# Mutational analysis of a nanobody designed against PCQ3_73

The target is PCQ3_73, from *Streptomyces*.

Target sequence: MATQPRKPWRVATITNGQHRSTDHATPSKAYARVTKLRQEIQAGCWDVSRITVHAWTDGIWSVYEDGLEKV

Starting nanobody, numbered sequentially: QVQLVETGGGLVQPGGSLRLSCTASGYNRGFGFENWVRQAPGKGLEWLSGIDGFFGGTYYVDSVKGRFTISRDNAKNTLYLQMNSLQPDDTAVYFCARSVVISRHGPKVYWGQGTQVTVSS

Here is the predicted structure of the unmutated complex.
């Protein structure tokens, strides 16, 4: 039985040409991170080309939502 | 129609290495997230590692970090798991599981048949 991780939500990005990710306990915290990234893109702070949310579902990781760098 | 086939399992001594492969056929739509999981005798499934089909970002459970390496060859539609420093408690059936890019209706997940890895002196 695959044990659920303590942080079953992930925000993954390509930021300044590099893969980065953060794990979160809840979808609200993951999407708060997405909101912060979008604000930083609008402010010109980072070159973010992709924002994706992953979720743990049925014992594996899957892509939950993609293309979140777009409005 | 879509089939995932794992290969590369076998018997190995403690401290040894194996490379598992998972080749997909019958499907060439967009990539999602690809996973390796295992099931030891009498145990439930254990997630080990994953790779994001868009970025190639890799992820590992803490117990295999530094020993196992996930990778992918897009041209061959093949997922790999390089396993080093194997110990008897790594003995299990190893499965690949590939989830495709999902809509609001949830992921579509394909599973391989599994390949046996036995670590024993």
């Amino acid at each position: 039985m695959a044990t659920q991780p303590r942080k079953p939500w992930r925000v993954a990005t390509i930021t300044n040409g590099q893969h980065r990710s953060t794990d979160h306990a809840t979808p609200s915290k993951a999407y708060a991170r997405v909101t912060k990234l979008r604000q930083e893109i609008q402010a010109g702070c980072w070159d973010v080309s992709r924002i994706t949310v992953h979720a743990w579902t049925d014992g594996i990781w899957s892509v939950y939502e993609d293309g979140l760098e777009k409005v | 129609q879509v089939q995932l086939v794992e290969t590369g399992g076998g018997l190995v001594q403690p401290g040894g290495s194996l490379r598992l492969s998972c080749t997909a056929s019958g499907y060439n739509r967009g990539f999602g997230f690809e996973n390796w999981v295992r099931q030891a005798p009498g145990k439930g499934l254990e997630w080990l590692s994953g790779i994001d089909g868009f970025f190639g970002g890799t992820y590992y459970v803490d117990s295999v970090k530094g020993r196992f390496t996930i990778s992918r060859d897009n041209a061959k539609n093949t997922l790999y798991l390089q396993m080093n420093s194997l110990q008897p408690d790594d003995t299990a059936v190893y499965f690949c599981a590939r989830s495709v890019v999902i809509s609001r209706h949830g992921p579509k997940v394909y599973w391989g048949q599994g390949t046996q890895v036995t670590v024993s002196s």

All structures and changes in binding described here come from computation, not measurement.

## Round 1: F33N

As a result of F33N, predicted affinity decreases. In the binder's CDR1, Phe33 lies against target His54, Trp61 and Ser62. Asparagine still reaches all three and adds hydrogen bonds to His54 and the Trp61 backbone, but these apparently cannot replace the broad packing surface of an aromatic ring. The starting design remains the parent sequence.

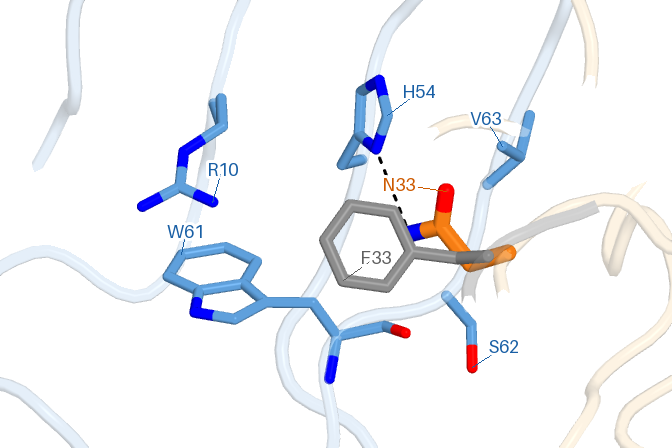
F33N, with the old side chain gray, the new one orange, and target Arg10, His54, Trp61, Ser62 and Val63 blue. In every panel, a dashed line is a polar contact in that particular model; a bond that most other predictions lack is treated as absent in the text.

## Round 2: I102L

Following I102L, modelled binding to the target is enhanced. Ile102 in CDR3 has no persistent partner, whereas leucine rests against target Ser62 and Tyr64 and forms a main-chain hydrogen bond with Val63. Binder Ser103 also bonds to target Tyr64. Removing isoleucine's branch near the backbone may help the loop settle beside this strand. I102L joins the parent sequence.

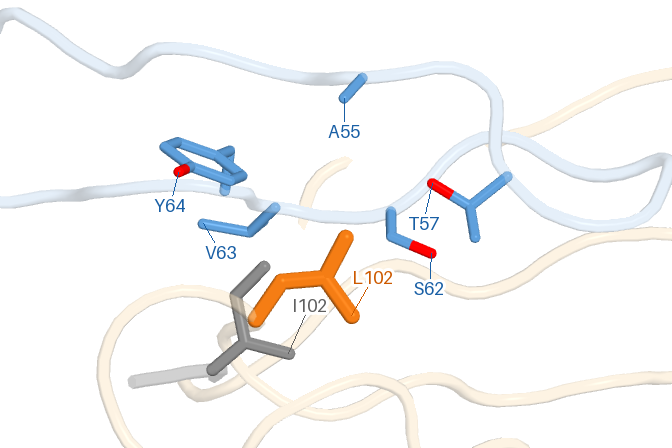
I102L near target Ser62, Val63 and Tyr64, with the old binder superimposed on the new pose.

## Round 3: F54N

F54N is expected to improve binding. In CDR2, Phe54 sits against target Asp66, while asparagine only grazes target Arg50. The benefit may come from removing a hydrophobic ring from beside a carboxylate. The binder's hydrogen bond to target His19 also shifts from Tyr59 to the Phe55 backbone. F54N is carried forward.

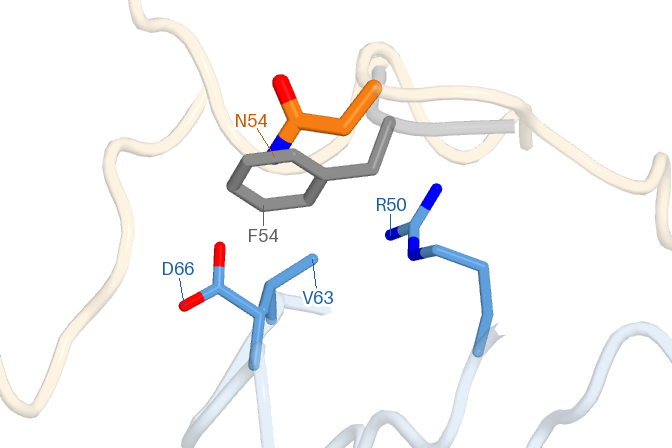
F54N with target Arg50, Val63 and Asp66.

## Round 4: N35D

The N35D variant loses much of its predicted affinity. Like Asn35 in CDR1, aspartate touches target Ile60 and hydrogen-bonds to the Trp61 backbone, so these contacts do not explain the loss. Burying a negative charge beside a hydrophobic side chain is one plausible cost. Asn35 stays.

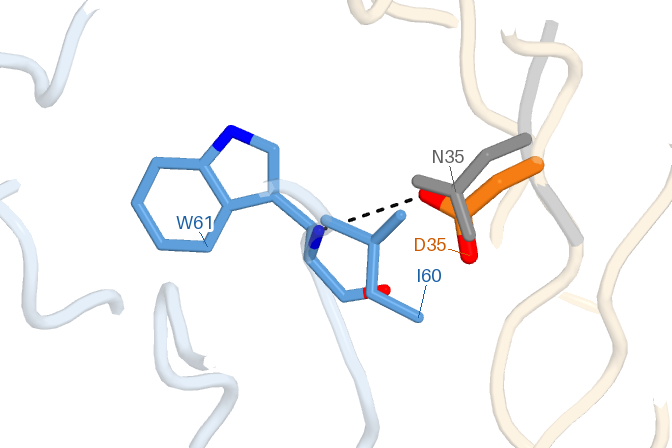
N35D beside target Ile60 and Trp61.

## Round 5: L102N

With L102N, computed affinity roughly holds. Asparagine gives up leucine's contacts with target Ser62, Val63 and Tyr64 and finds no stable replacement. Those contacts therefore seem dispensable, and the earlier gain may owe more to removing isoleucine than to adding leucine. The parent sequence keeps Leu102.

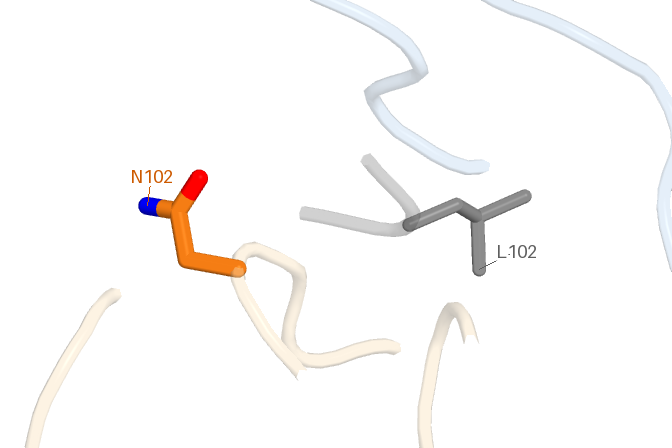
L102N, with the old binder superimposed on the new pose.

## Round 6: S99D

Following S99D, predicted binding is reduced. Ser99 in CDR3 hydrogen-bonds to target Ser62; aspartate instead leans on that residue and bonds to the target's Val63 backbone. A small neutral hydroxyl probably suits this site better than a carboxylate, which is harder to strip of water. Ser99 is retained.

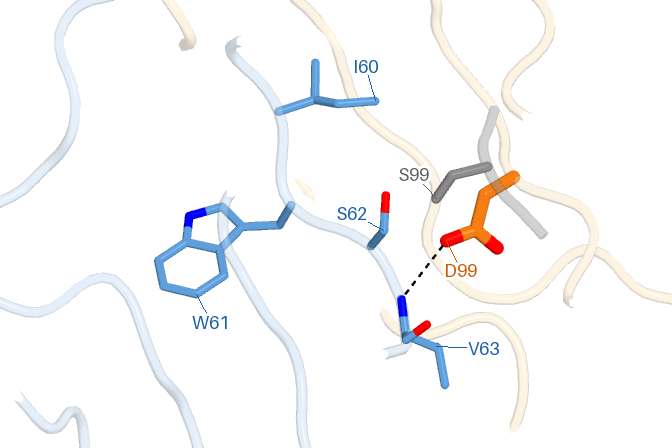
S99D with target Ile60, Trp61, Ser62 and Val63.

## Round 7: D52N

D52N is expected to weaken binding. Both aspartate and asparagine at this CDR2 position hydrogen-bond to target His54. Since their shapes are similar, the lost negative charge is the likely cause, particularly with target Arg50 nearby. The parent sequence is unchanged.

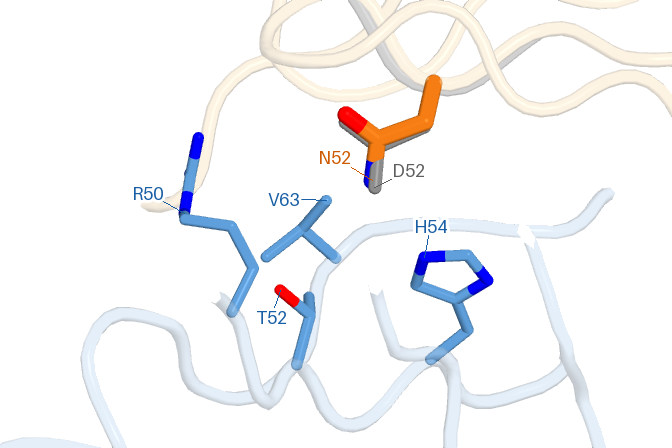
D52N with target Arg50, Thr52, His54 and Val63.

## Round 8: G32L

The G32L variant loses affinity in the model. Gly32 in CDR1 only brushes target Val63, and leucine makes fuller contact there. However, binder Ser99 loses its hydrogen bond to target Ser62, and binder Leu102 leaves target Tyr64, suggesting that the added bulk disturbs CDR3. Gly32 stays.

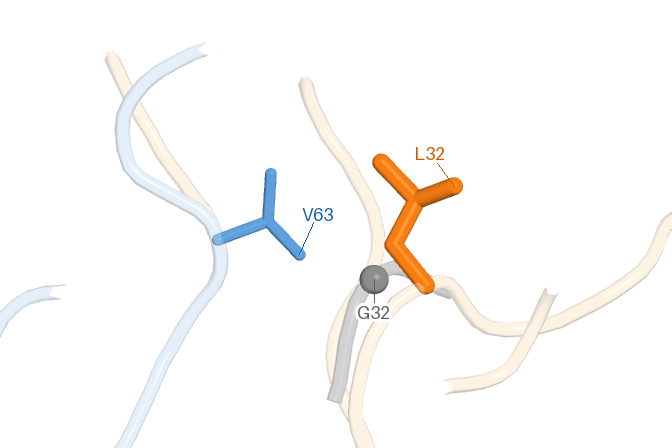
G32L beside target Val63.

## Round 9: F33M

As a result of F33M, computed affinity decreases. Methionine preserves phenylalanine's contacts with target His54, Trp61 and Ser62, but not the one it now makes with Val63. Together with F33N, this suggests that the site prefers a flat, rigid ring to either a polar or a flexible hydrophobic side chain. Phe33 is kept.

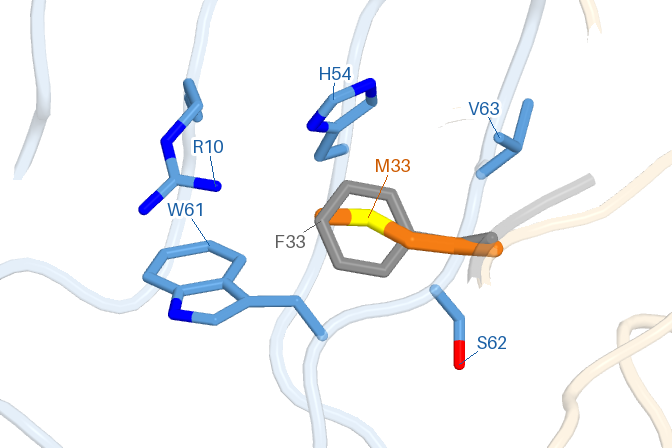
F33M with target Arg10, His54, Trp61, Ser62 and Val63.

## Round 10: Y59M

Following Y59M, predicted binding is sharply reduced. Tyr59 in CDR2 lies against target Arg10 and His54, whose planar groups are natural partners for an aromatic ring. The methionine variant cannot be placed reliably on the target, so its contacts are unknown. Tyr59 remains.

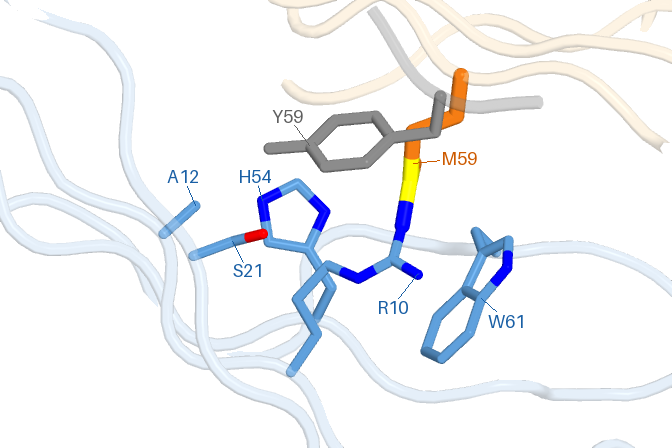
Y59M with target Arg10, Ala12, Ser21, His54 and Trp61.

## Round 11: Y59N

Y59N is expected to weaken binding. Asparagine touches and hydrogen-bonds to target Arg10 but loses tyrosine's contact with target His54. The polar bond may explain why it fares less badly than methionine, although neither matches the ring. The mutation is set aside.

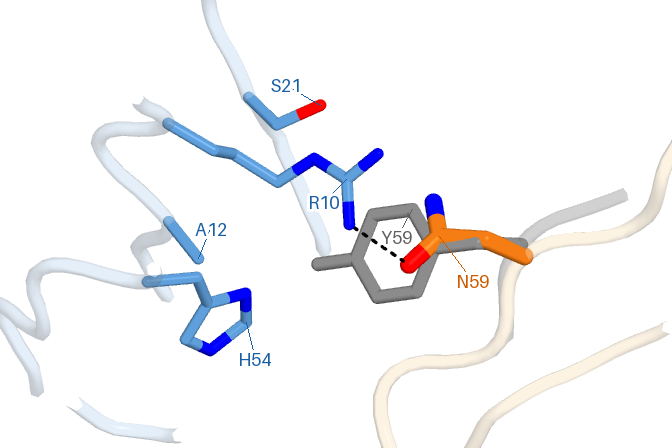
Y59N with target Arg10, Ala12, Ser21 and His54.

## Round 12: G32P

The G32P variant loses predicted affinity. Like leucine, proline makes closer contact with target Val63 than glycine does, while binder Leu102 parts from target Tyr64. Both results suggest that CDR1 benefits from glycine's small size or backbone freedom. Gly32 is again retained.

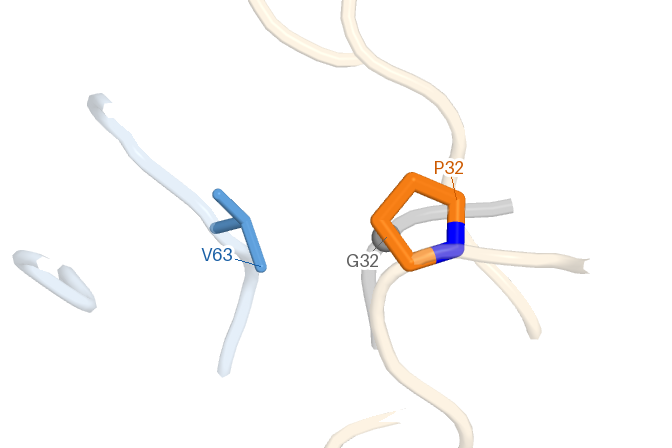
G32P beside target Val63.

## Round 13: N35T

As a result of N35T, modelled affinity falls steeply. Threonine scarcely reaches target Ile60 and Trp61, and asparagine's hydrogen bond to the Trp61 backbone disappears. Binder Ala97 also loses contact with target Ile60. The shorter, branched side chain seems unable to span the gap, and Asn35 stays.

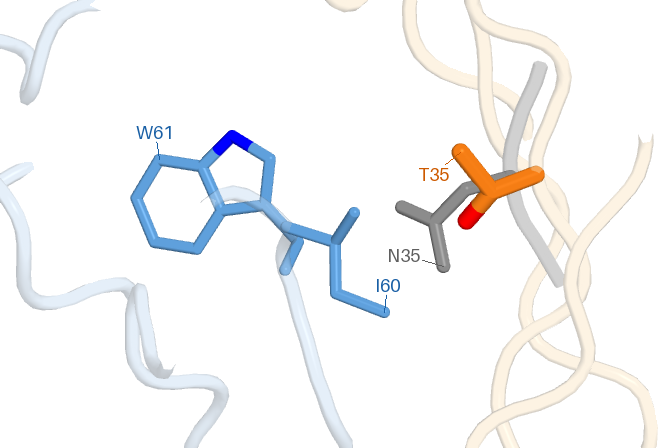
N35T beside target Ile60 and Trp61.

## Round 14: G57D

Following G57D, computed binding is enhanced. Gly57 in CDR2 offers only a backbone hydrogen bond to target His19. Aspartate rests against that histidine and forms a salt bridge with target Arg50, which now pairs with binder Asp52 as well. This charge complementarity probably outweighs the packing lost at target Val63 and Tyr64. G57D enters the parent sequence.

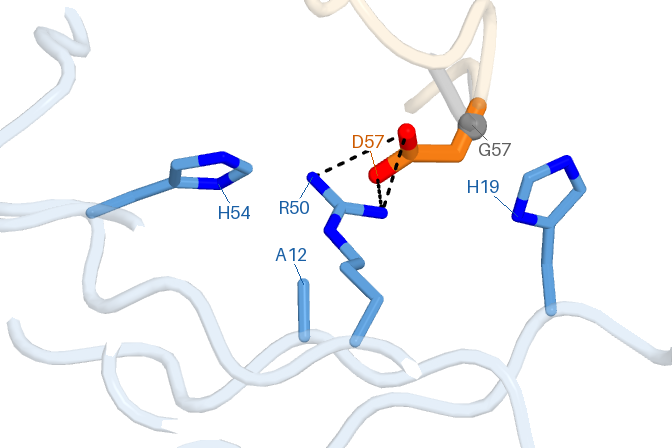
G57D with target Ala12, His19, Arg50 and His54.

## Round 15: D52N

In the new parent sequence, D52N is expected to weaken binding greatly. Asparagine keeps the hydrogen bond to target His54 but loses both the packing against it and the salt bridge to target Arg50. The penalty exceeds that in round 7, plausibly because the charge removed now belongs to a direct ion pair. Asp52 is kept.

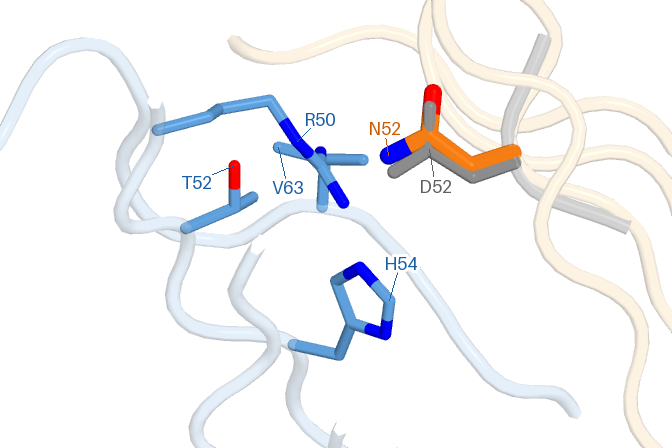
D52N with target Arg50, Thr52, His54 and Val63.

## Round 16: N35V

The N35V variant suffers a large loss of predicted affinity. No dependable model of its complex emerges. Valine is hydrophobic, like target Ile60, but its side chain cannot reproduce asparagine's hydrogen bond to the target's Trp61 backbone. The three substitutions here together point to a need for a neutral amide, and Asn35 remains.

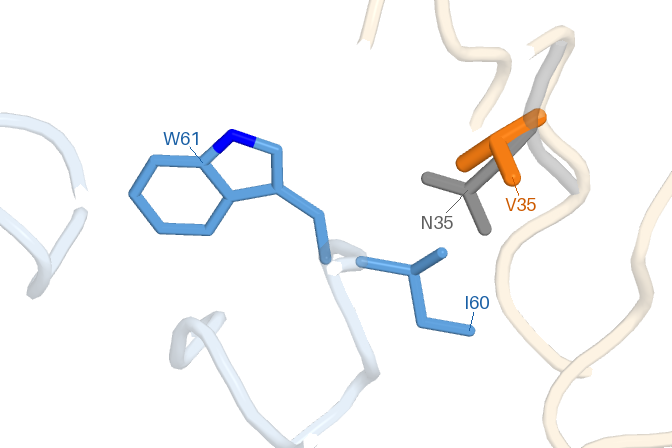
N35V superimposed on the earlier design's pose, with target Ile60 and Trp61.

## Round 17: A97Y

As a result of A97Y, computed affinity drops sharply. Ala97, at the base of CDR3, sets its methyl group against target Ile60. Tyrosine is probably too large for this space, although the variant's placement is too uncertain to confirm a clash. Ala97 stays.

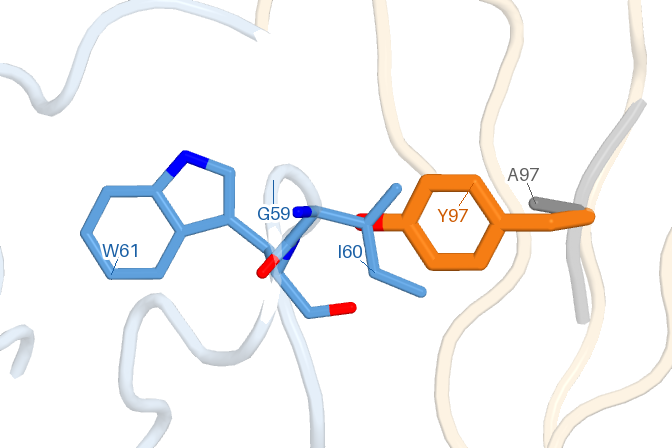
A97Y superimposed on the earlier design's pose, with target Gly59, Ile60 and Trp61.

## Round 18: D57E

Following D57E, predicted binding is greatly reduced. Glutamate keeps the charge and the contact with target His19, but loses the salt bridge to target Arg50. Its extra methylene presumably carries the carboxylate out of position. Binder Leu45 also separates from target Met1 and Ala2. Asp57 is retained.

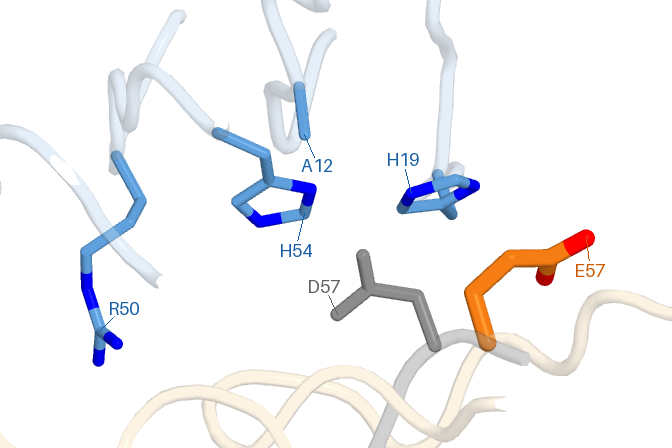
D57E with target Ala12, His19, Arg50 and His54.

## The final design and the target's preferences

The best design combines I102L, F54N and G57D, and is predicted to bind far better than the starting nanobody.

Final sequence: QVQLVETGGGLVQPGGSLRLSCTASGYNRGFGFENWVRQAPGKGLEWLSGIDGNFGDTYYVDSVKGRFTISRDNAKNTLYLQMNSLQPDDTAVYFCARSVVLSRHGPKVYWGQGTQVTVSS

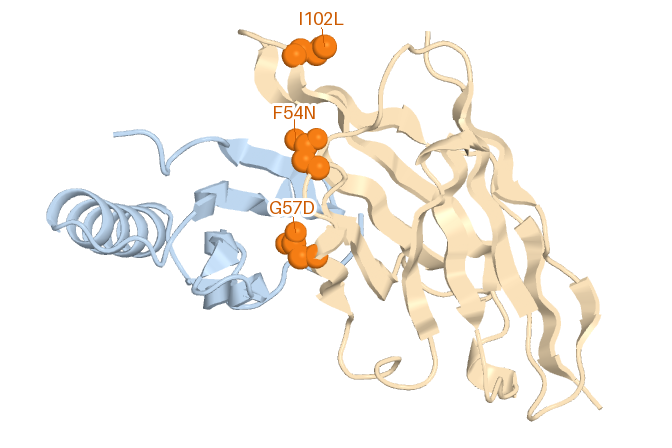
The final complex, with the target pale blue, the binder pale orange, and side chains that differ from the start as orange spheres.

The predictions favor a binder that surrounds target Ile60 and pairs charges with target Arg50. Around the isoleucine, the binder does best with a neutral amide at Asn35, bonded to the target's Trp61 backbone, and a small side chain at Ala97. Binder Val109 and Trp111 complete this patch, while binder Trp47 meets target Trp56 and Trp61, though these three binder positions are untested. At the arginine, aspartates are favored at binder positions 52 and 57, where charge and length, respectively, appear decisive. The binder's aromatic Phe33 and Tyr59 are preferred against target His54.

Elsewhere on the binder, the models favor glycine at 32, serine at 99 and asparagine over phenylalanine at 54, while 102 accepts leucine or asparagine. They argue against adding negative charge at 35 or 99, branching near the backbone at 35, enlarging 32 or 97, removing the rings at 33 or 59, neutralizing Asp52 and lengthening Asp57.